A binder for this site on a CopG-family ribbon-helix-helix protein from Eubacteriales had to cover aromatic and aliphatic side chains while accommodating the charges scattered among them. Every structure and binding effect described here was a computational prediction, not a measurement.

Target sequence: MGRRGRKKQFWLTEQQADDLAEKAKRACMTETDLIRLLLRGYVPPERPGPEFFKDMNRISEFAERLQTLSAVTSGVEAQELLSSEAEAWRGFRLEMERKYLMPERRKSEWQ

Starting minibinder, 76 residues: DDEIDEQIVALLQESYDFQRELADDPDAVLGSGGLSPEPRESNASVIRSFLAATEPYPTEEAIRRRLRRARRAARR

Folding the sequences together gives this model.
Amino acid sequence: MGRRGRKKQFWLTEQQADDLAEKAKRACMTETDLIRLLLRGYVPPERPGPEFFKDMNRISEFAERLQTLSAVTSGVEAQELLSSEAEAWRGFRLEMERKYLMPERRKSEWQ
Amino acid sequence: DDEIDEQIVALLQESYDFQRELADDPDAVLGSGGLSPEPRESNASVIRSFLAATEPYPTEEAIRRRLRRARRAARR
């Protein structure tokens, strides 16, 4: 007894339908098999929601508060302690932005 | 000055408390994760990389000790 998948139906433009058929023919597979292959190979980036931007802003506020306090704190080593923490937060925000706000740069890898 | 030092301690404590929130439940704090069945990078992976580059969650006492050492060095 085999398992049955779910049937999905979509409307495509004539050009899109021709493109799908042509690519499936070149790959020697059915259009359904090509769609299944594409779904395994392509992972669309999830668009960040409002909570992501709220957390990024909170991170920036930590970095700014640490830097402001460093500017009014006496002593190079205390200033370096605070600036080091501010730089760590800025690095983290840049890493999160790289991973979640620049998905377009990976489209060519998929094609 | 004692007022400035208390502000430094409070801010560093708040910063480390937020790091603990991220480590305990990164998806709840940062919002929805990716839809990928095979994620190359997830919220948890990014957070673990960030936390591996910083010290473990220091206690308030440890923060005050670091600040006292920095103040003594500045007075020399």

Each step modified the incumbent, the best design so far. Substitutions always refer to the binder.

## Step 1: S15T

S15, in helix 1, had no assignable contacts because the starting design could not be placed reliably. Through S15T, predicted affinity rose sharply, and the variant became the incumbent. T15 packed against target F62 and W89. Its added methyl group probably gave these rings a better nonpolar partner.

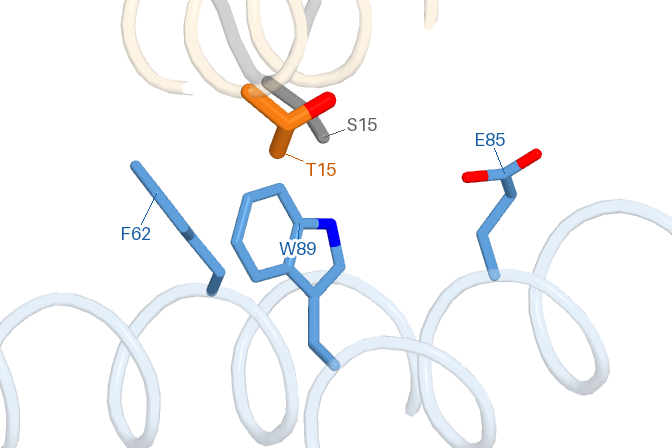
S15T with target F62, E85 and W89; close-ups show old side chains gray, new ones orange and target residues blue. The close-ups each come from a single predicted structure, whose polar contacts are dashed; the description keeps to bonds found in a majority of the models.

## Step 2: L11I

L11, in helix 1, lay against target R65, L66 and L69. With L11I, the binder was expected to bind about as avidly as before, so leucine stayed. I11 traded L69 for F62, apparently an even exchange of nonpolar contact.

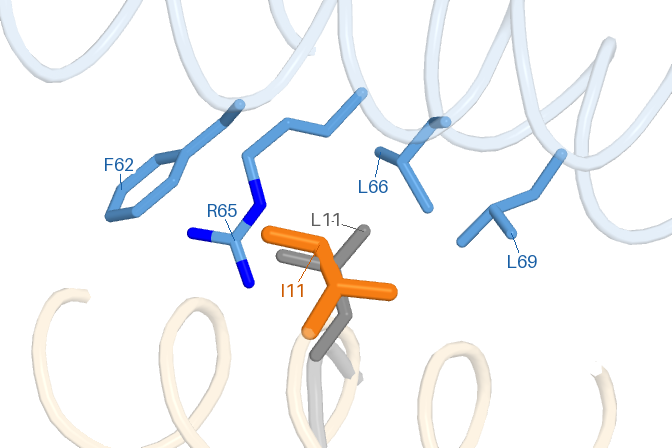
L11I with target F62, R65, L66 and L69.

## Step 3: N43A

N43, in helix 3, touched and hydrogen-bonded to target Y100. Variant N43A was predicted to be affinity-enhancing and was kept. A43 met Y100 through packing and a backbone hydrogen bond, while binder V29, L35 and S36 gained contacts with target D55, R47 and E46, respectively. The smaller side chain may have let this region settle closer.

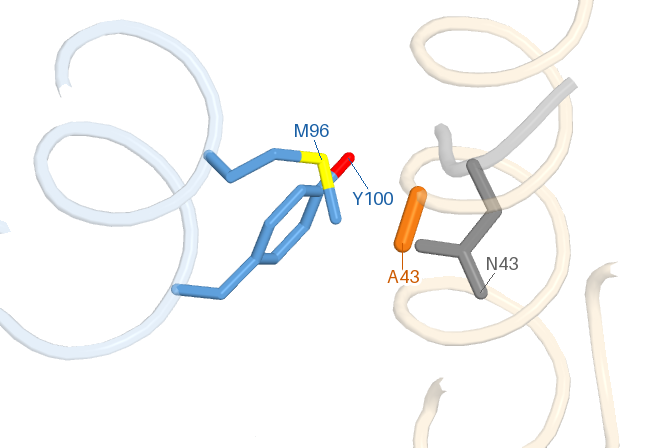
N43A with target M96 and Y100.

## Step 4: E14F

E14, in helix 1, formed a salt bridge with target R65. According to the prediction, E14F bound far worse than the incumbent, and it was dropped. F14 packed on target F62, but the bridge and binder V29's contact with D55 disappeared. A bulky ring perhaps suited this charged edge less than a flexible polar side chain.

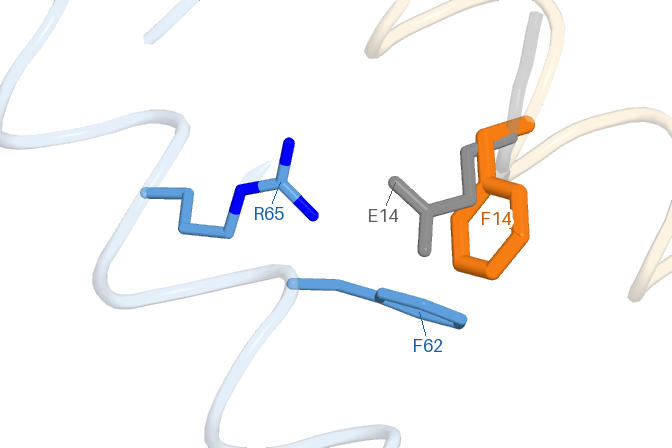
E14F with target F62 and R65.

## Step 5: E21R

E21, in helix 1, paired with target R58. Once E21R was made, the modelled grip was about as tight as the incumbent's, which stood. R21 put a like charge near R58, suggesting that the original bridge contributed little.

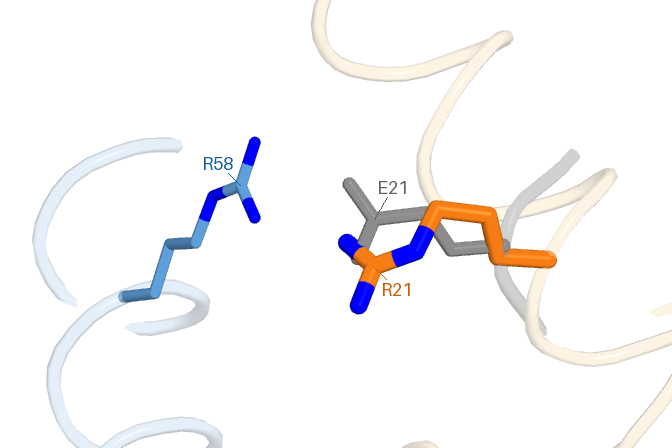
E21R with target R58.

## Step 6: A28R

A28, in helix 2, only grazed target E51. With A28R, predicted binding held steady, and alanine was retained. R28 formed a salt bridge with target D55 but also approached R58, so attraction and repulsion may have cancelled.

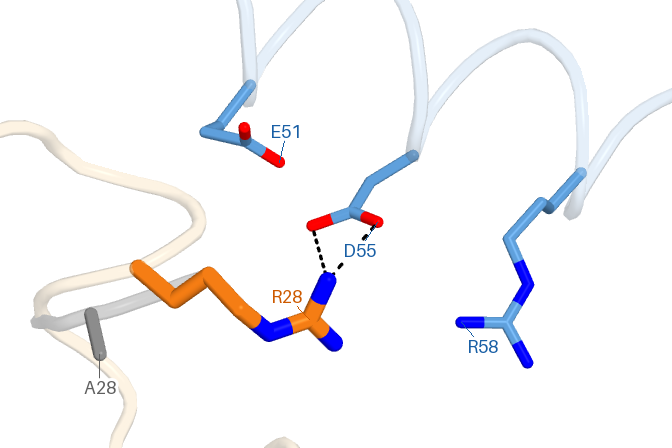
A28R with target E51, D55 and R58.

## Step 7: L22F+R71A

L22, in helix 1, rested on target F92, and R71, in helix 4, hydrogen-bonded to T73 and S74. Through L22F+R71A, computed affinity fell steeply, and both were discarded. F22 kept F92 and added D55, whereas A71 made no lasting contact. Lost hydrogen bonds or crowding by the ring could have been responsible.

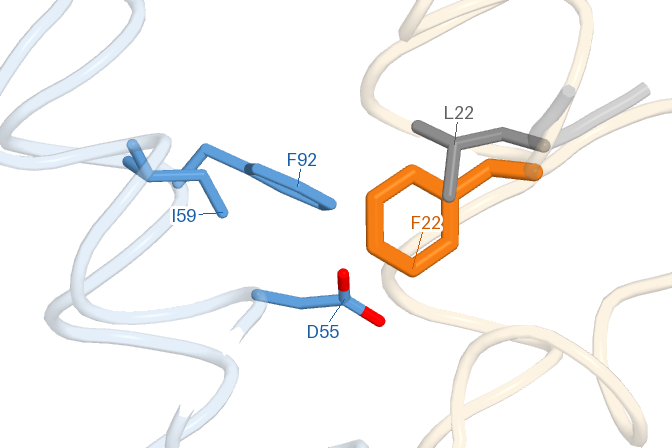
L22F with target D55, I59 and F92.

## Step 8: E14Q+A43N

E14 bridged to target R65, and A43 held Y100 by packing and a backbone hydrogen bond. With E14Q+A43N, the binder was expected to bind less avidly, and the pair was rejected. Q14 only brushed F62 and R65, while N43 lost the backbone bond. The neighboring contacts gained in step 3 also vanished, so that reversal alone might explain the decline.

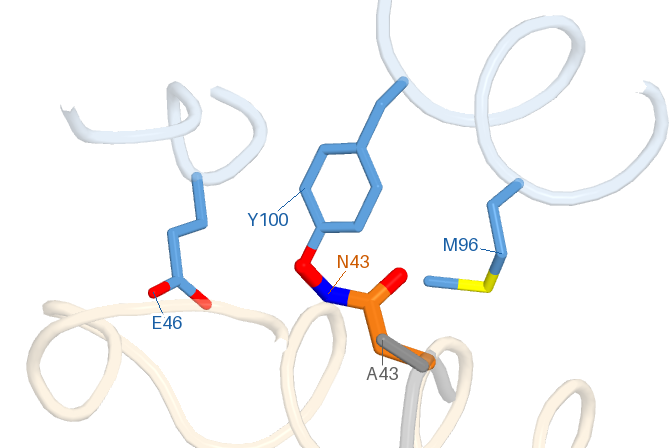
A43N with target E46, M96 and Y100.

## Step 9: L30F

L30, in helix 2, lightly touched target P48, G49, F52 and M96. Variant L30F was predicted to be affinity-lowering and was set aside. F30 gained packing and a backbone hydrogen bond with Y100, but binder L35 and S36 lost contacts with target E46 and R47. The ring may have displaced their loop.

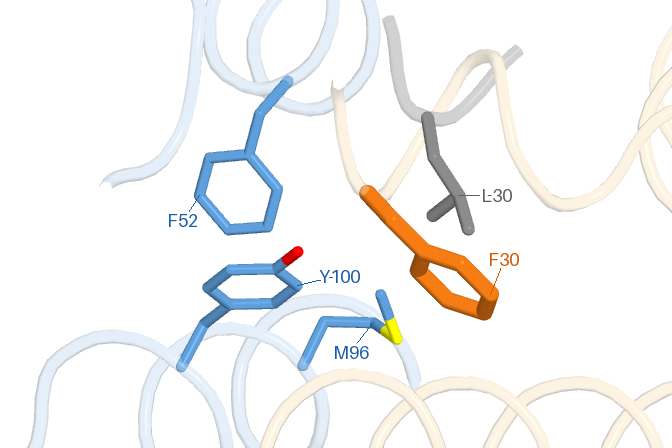
L30F with target F52, M96 and Y100.

## Step 10: V29A

V29, in helix 2, lay against target D55. According to the prediction, V29A bound much like the incumbent, so valine stayed. A29 had no persistent contact, but binder L30 picked up target D55, F92 and M96, possibly compensating.

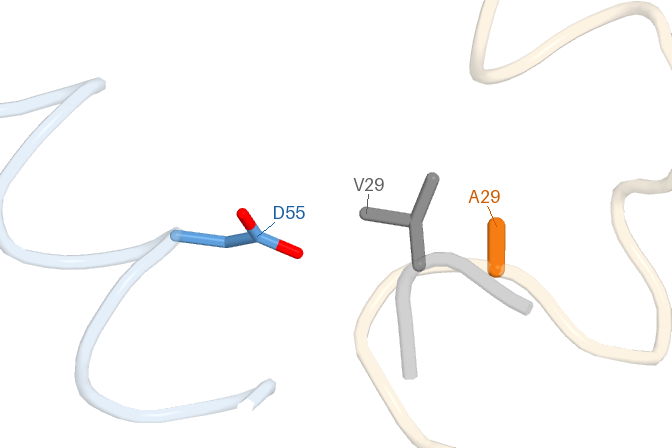
V29A with target D55.

## Step 11: E14R+G31D

E14 paired with target R65, and loop residue G31 skimmed E51. Once E14R+G31D was made, the modelled grip was essentially unchanged, and neither was adopted. R14 sat near the like charge of R65, while D31 hydrogen-bonded to the backbones of target G49 and E51. Either those bonds offset the lost bridge, or the bridge mattered little.

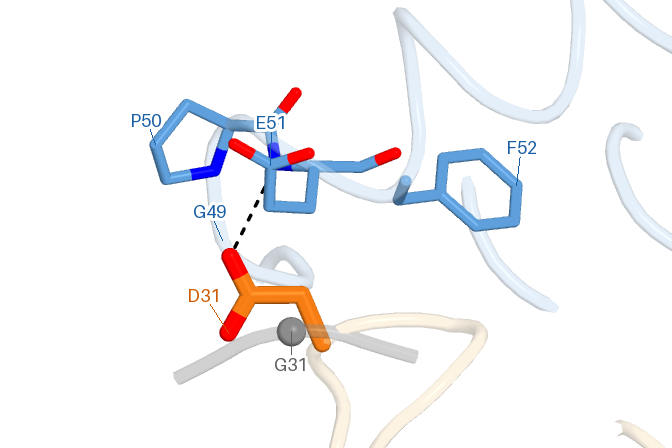
G31D with target G49, P50, E51 and F52.

## Step 12: D1H+S36H

Terminal D1 scarcely reached target S74, while loop residue S36 hydrogen-bonded to E46 through both backbone and side chain. With D1H+S36H, predicted binding weakened greatly, and the incumbent stood. The binder shifted on the target, leaving H1 without stable contact and H36 grazing E85. Losing the E46 bonds was a plausible cause, though neither substitution was tested alone.

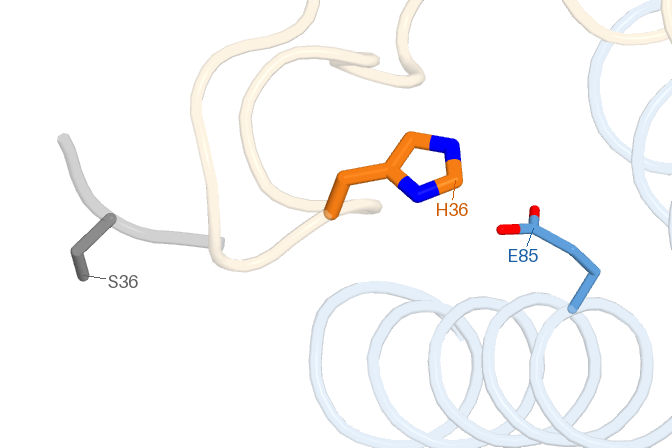
S36H with target E85, the old binder laid onto the new pose.

## Step 13: Q19A+L51A

Q19, in helix 1, packed on target W89, and L51, in helix 3, had no regular target contact. Through Q19A+L51A, predicted affinity rose, and both were carried forward. A19 still touched W89, and A51 stayed clear. Binder E14 gained a bridge to target R58, Y16 reached E85, and V29 made a backbone hydrogen bond with F52. Trimming either side chain may have allowed better seating.

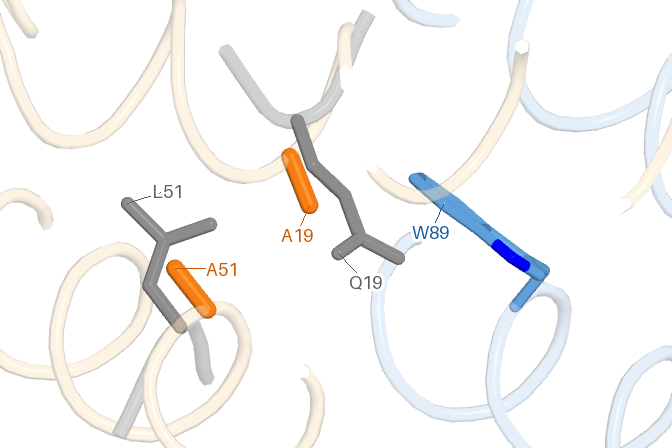
Q19A+L51A with target W89.

## Step 14: F50W

F50, in helix 3, nestled against target A88, W89 and F92. With F50W, the binder was expected to bind less avidly, so phenylalanine stayed. W50 kept both aromatic partners but lost A88, and binder E14's bridge to R58 broke. The indole was probably too large here.

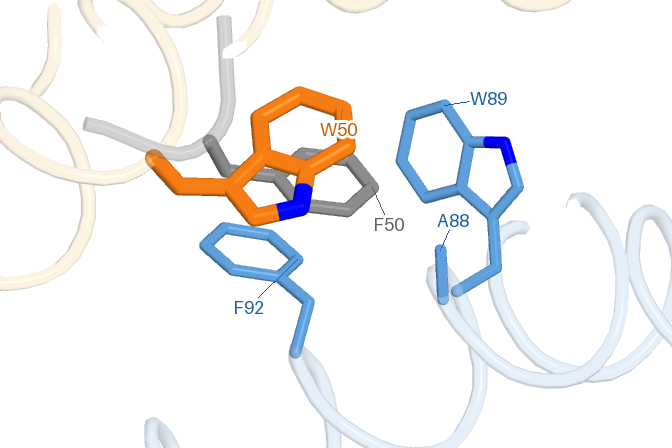
F50W with target A88, W89 and F92.

## Step 15: L30A+A43R

L30 now met target Y100 through packing and a backbone hydrogen bond, and A43 touched M96. Variant L30A+A43R was predicted to be strongly affinity-lowering and was dropped. A30 made only glancing contact with F52 and Y100, while R43 bridged to D55. The new ion pair apparently could not repay the lost packing or added bulk.

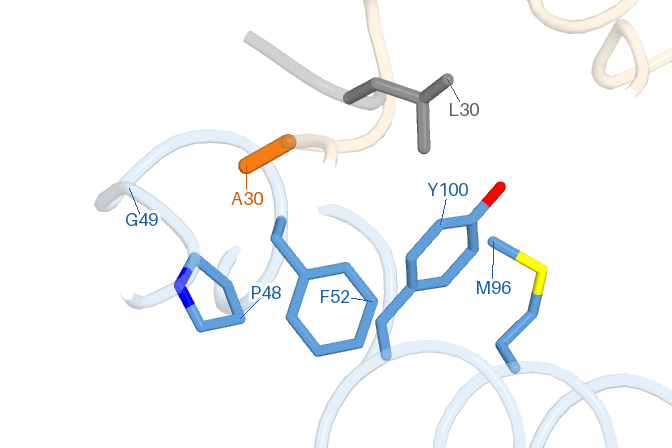
L30A with target P48, G49, F52, M96 and Y100.

## Step 16: L11M+G33T

L11 packed against target R65, L66 and L69, and loop residue G33 grazed E46. According to the prediction, L11M+G33T bound better, and it became the incumbent. M11 kept all three partners and added F62, spanning what leucine and isoleucine had each partly covered. Binder L30 also gained a backbone hydrogen bond with target F52. Methionine's reach may have helped, but T33, despite lacking sustained contact, could have reshaped the loop.

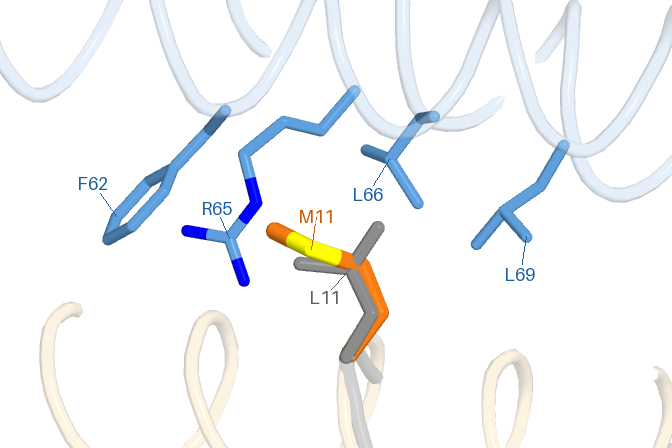
L11M with target F62, R65, L66 and L69.

## Step 17: L22I+L30Y

L22 rested on target F92, while L30 bonded to the F52 backbone and packed against D55, M96 and Y100. Once L22I+L30Y was made, the modelled grip was far looser, and both were rejected. I22 left F92 and barely reached D55. Y30 gained a hydrogen bond to D55 but lost Y100 and the backbone bond. Either change of shape could have spoiled the fit.

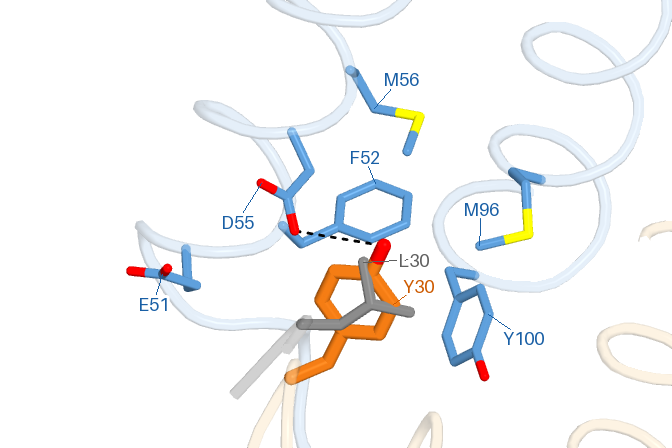
L30Y with target E51, F52, D55, M56, M96 and Y100.

## What the predictions favor

The best design came from step 16 and carried L11M+S15T+Q19A+G33T+N43A+L51A. It had a confidently modelled interface and was predicted to bind far better than the start.

Final sequence: DDEIDEQIVAMLQETYDFARELADDPDAVLGSTGLSPEPRESAASVIRSFAAATEPYPTEEAIRRRLRRARRAARR

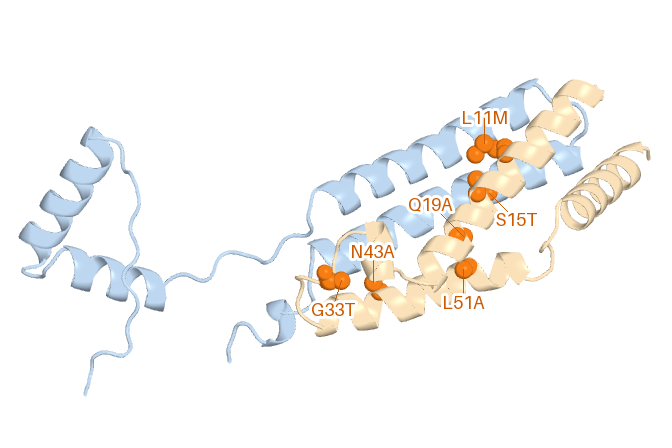
The final complex, with the target pale blue, the binder pale orange and side chains differing from the start as orange spheres.

The predictions favored a nonpolar face fitted to target F62, W89 and F92. Binder T15, the largest gain from a single substitution, joined F18 against F62 and W89. Flexible M11 extended this face to L66 and L69, while L22, V46, I47 and F50 covered F92. Small side chains suited position 43 near target Y100 and, as a pair, positions 19 and 51.

At the edges, the favored design kept E14 near target R58 and R65, S36 bonded to E46, and R71 bonded to T73 and S74, although the individual worth of these bonds remained uncertain. Changing charge at binder position 21 or 28 brought no predicted gain.

The predictions argued against placing larger aromatic rings at binder positions 14, 30 and 50. Every variant replacing L22 or L30 also fared worse, though most carried a second substitution. Leucine was the safest choice at both, and shape appeared to matter more than added bulk or charge.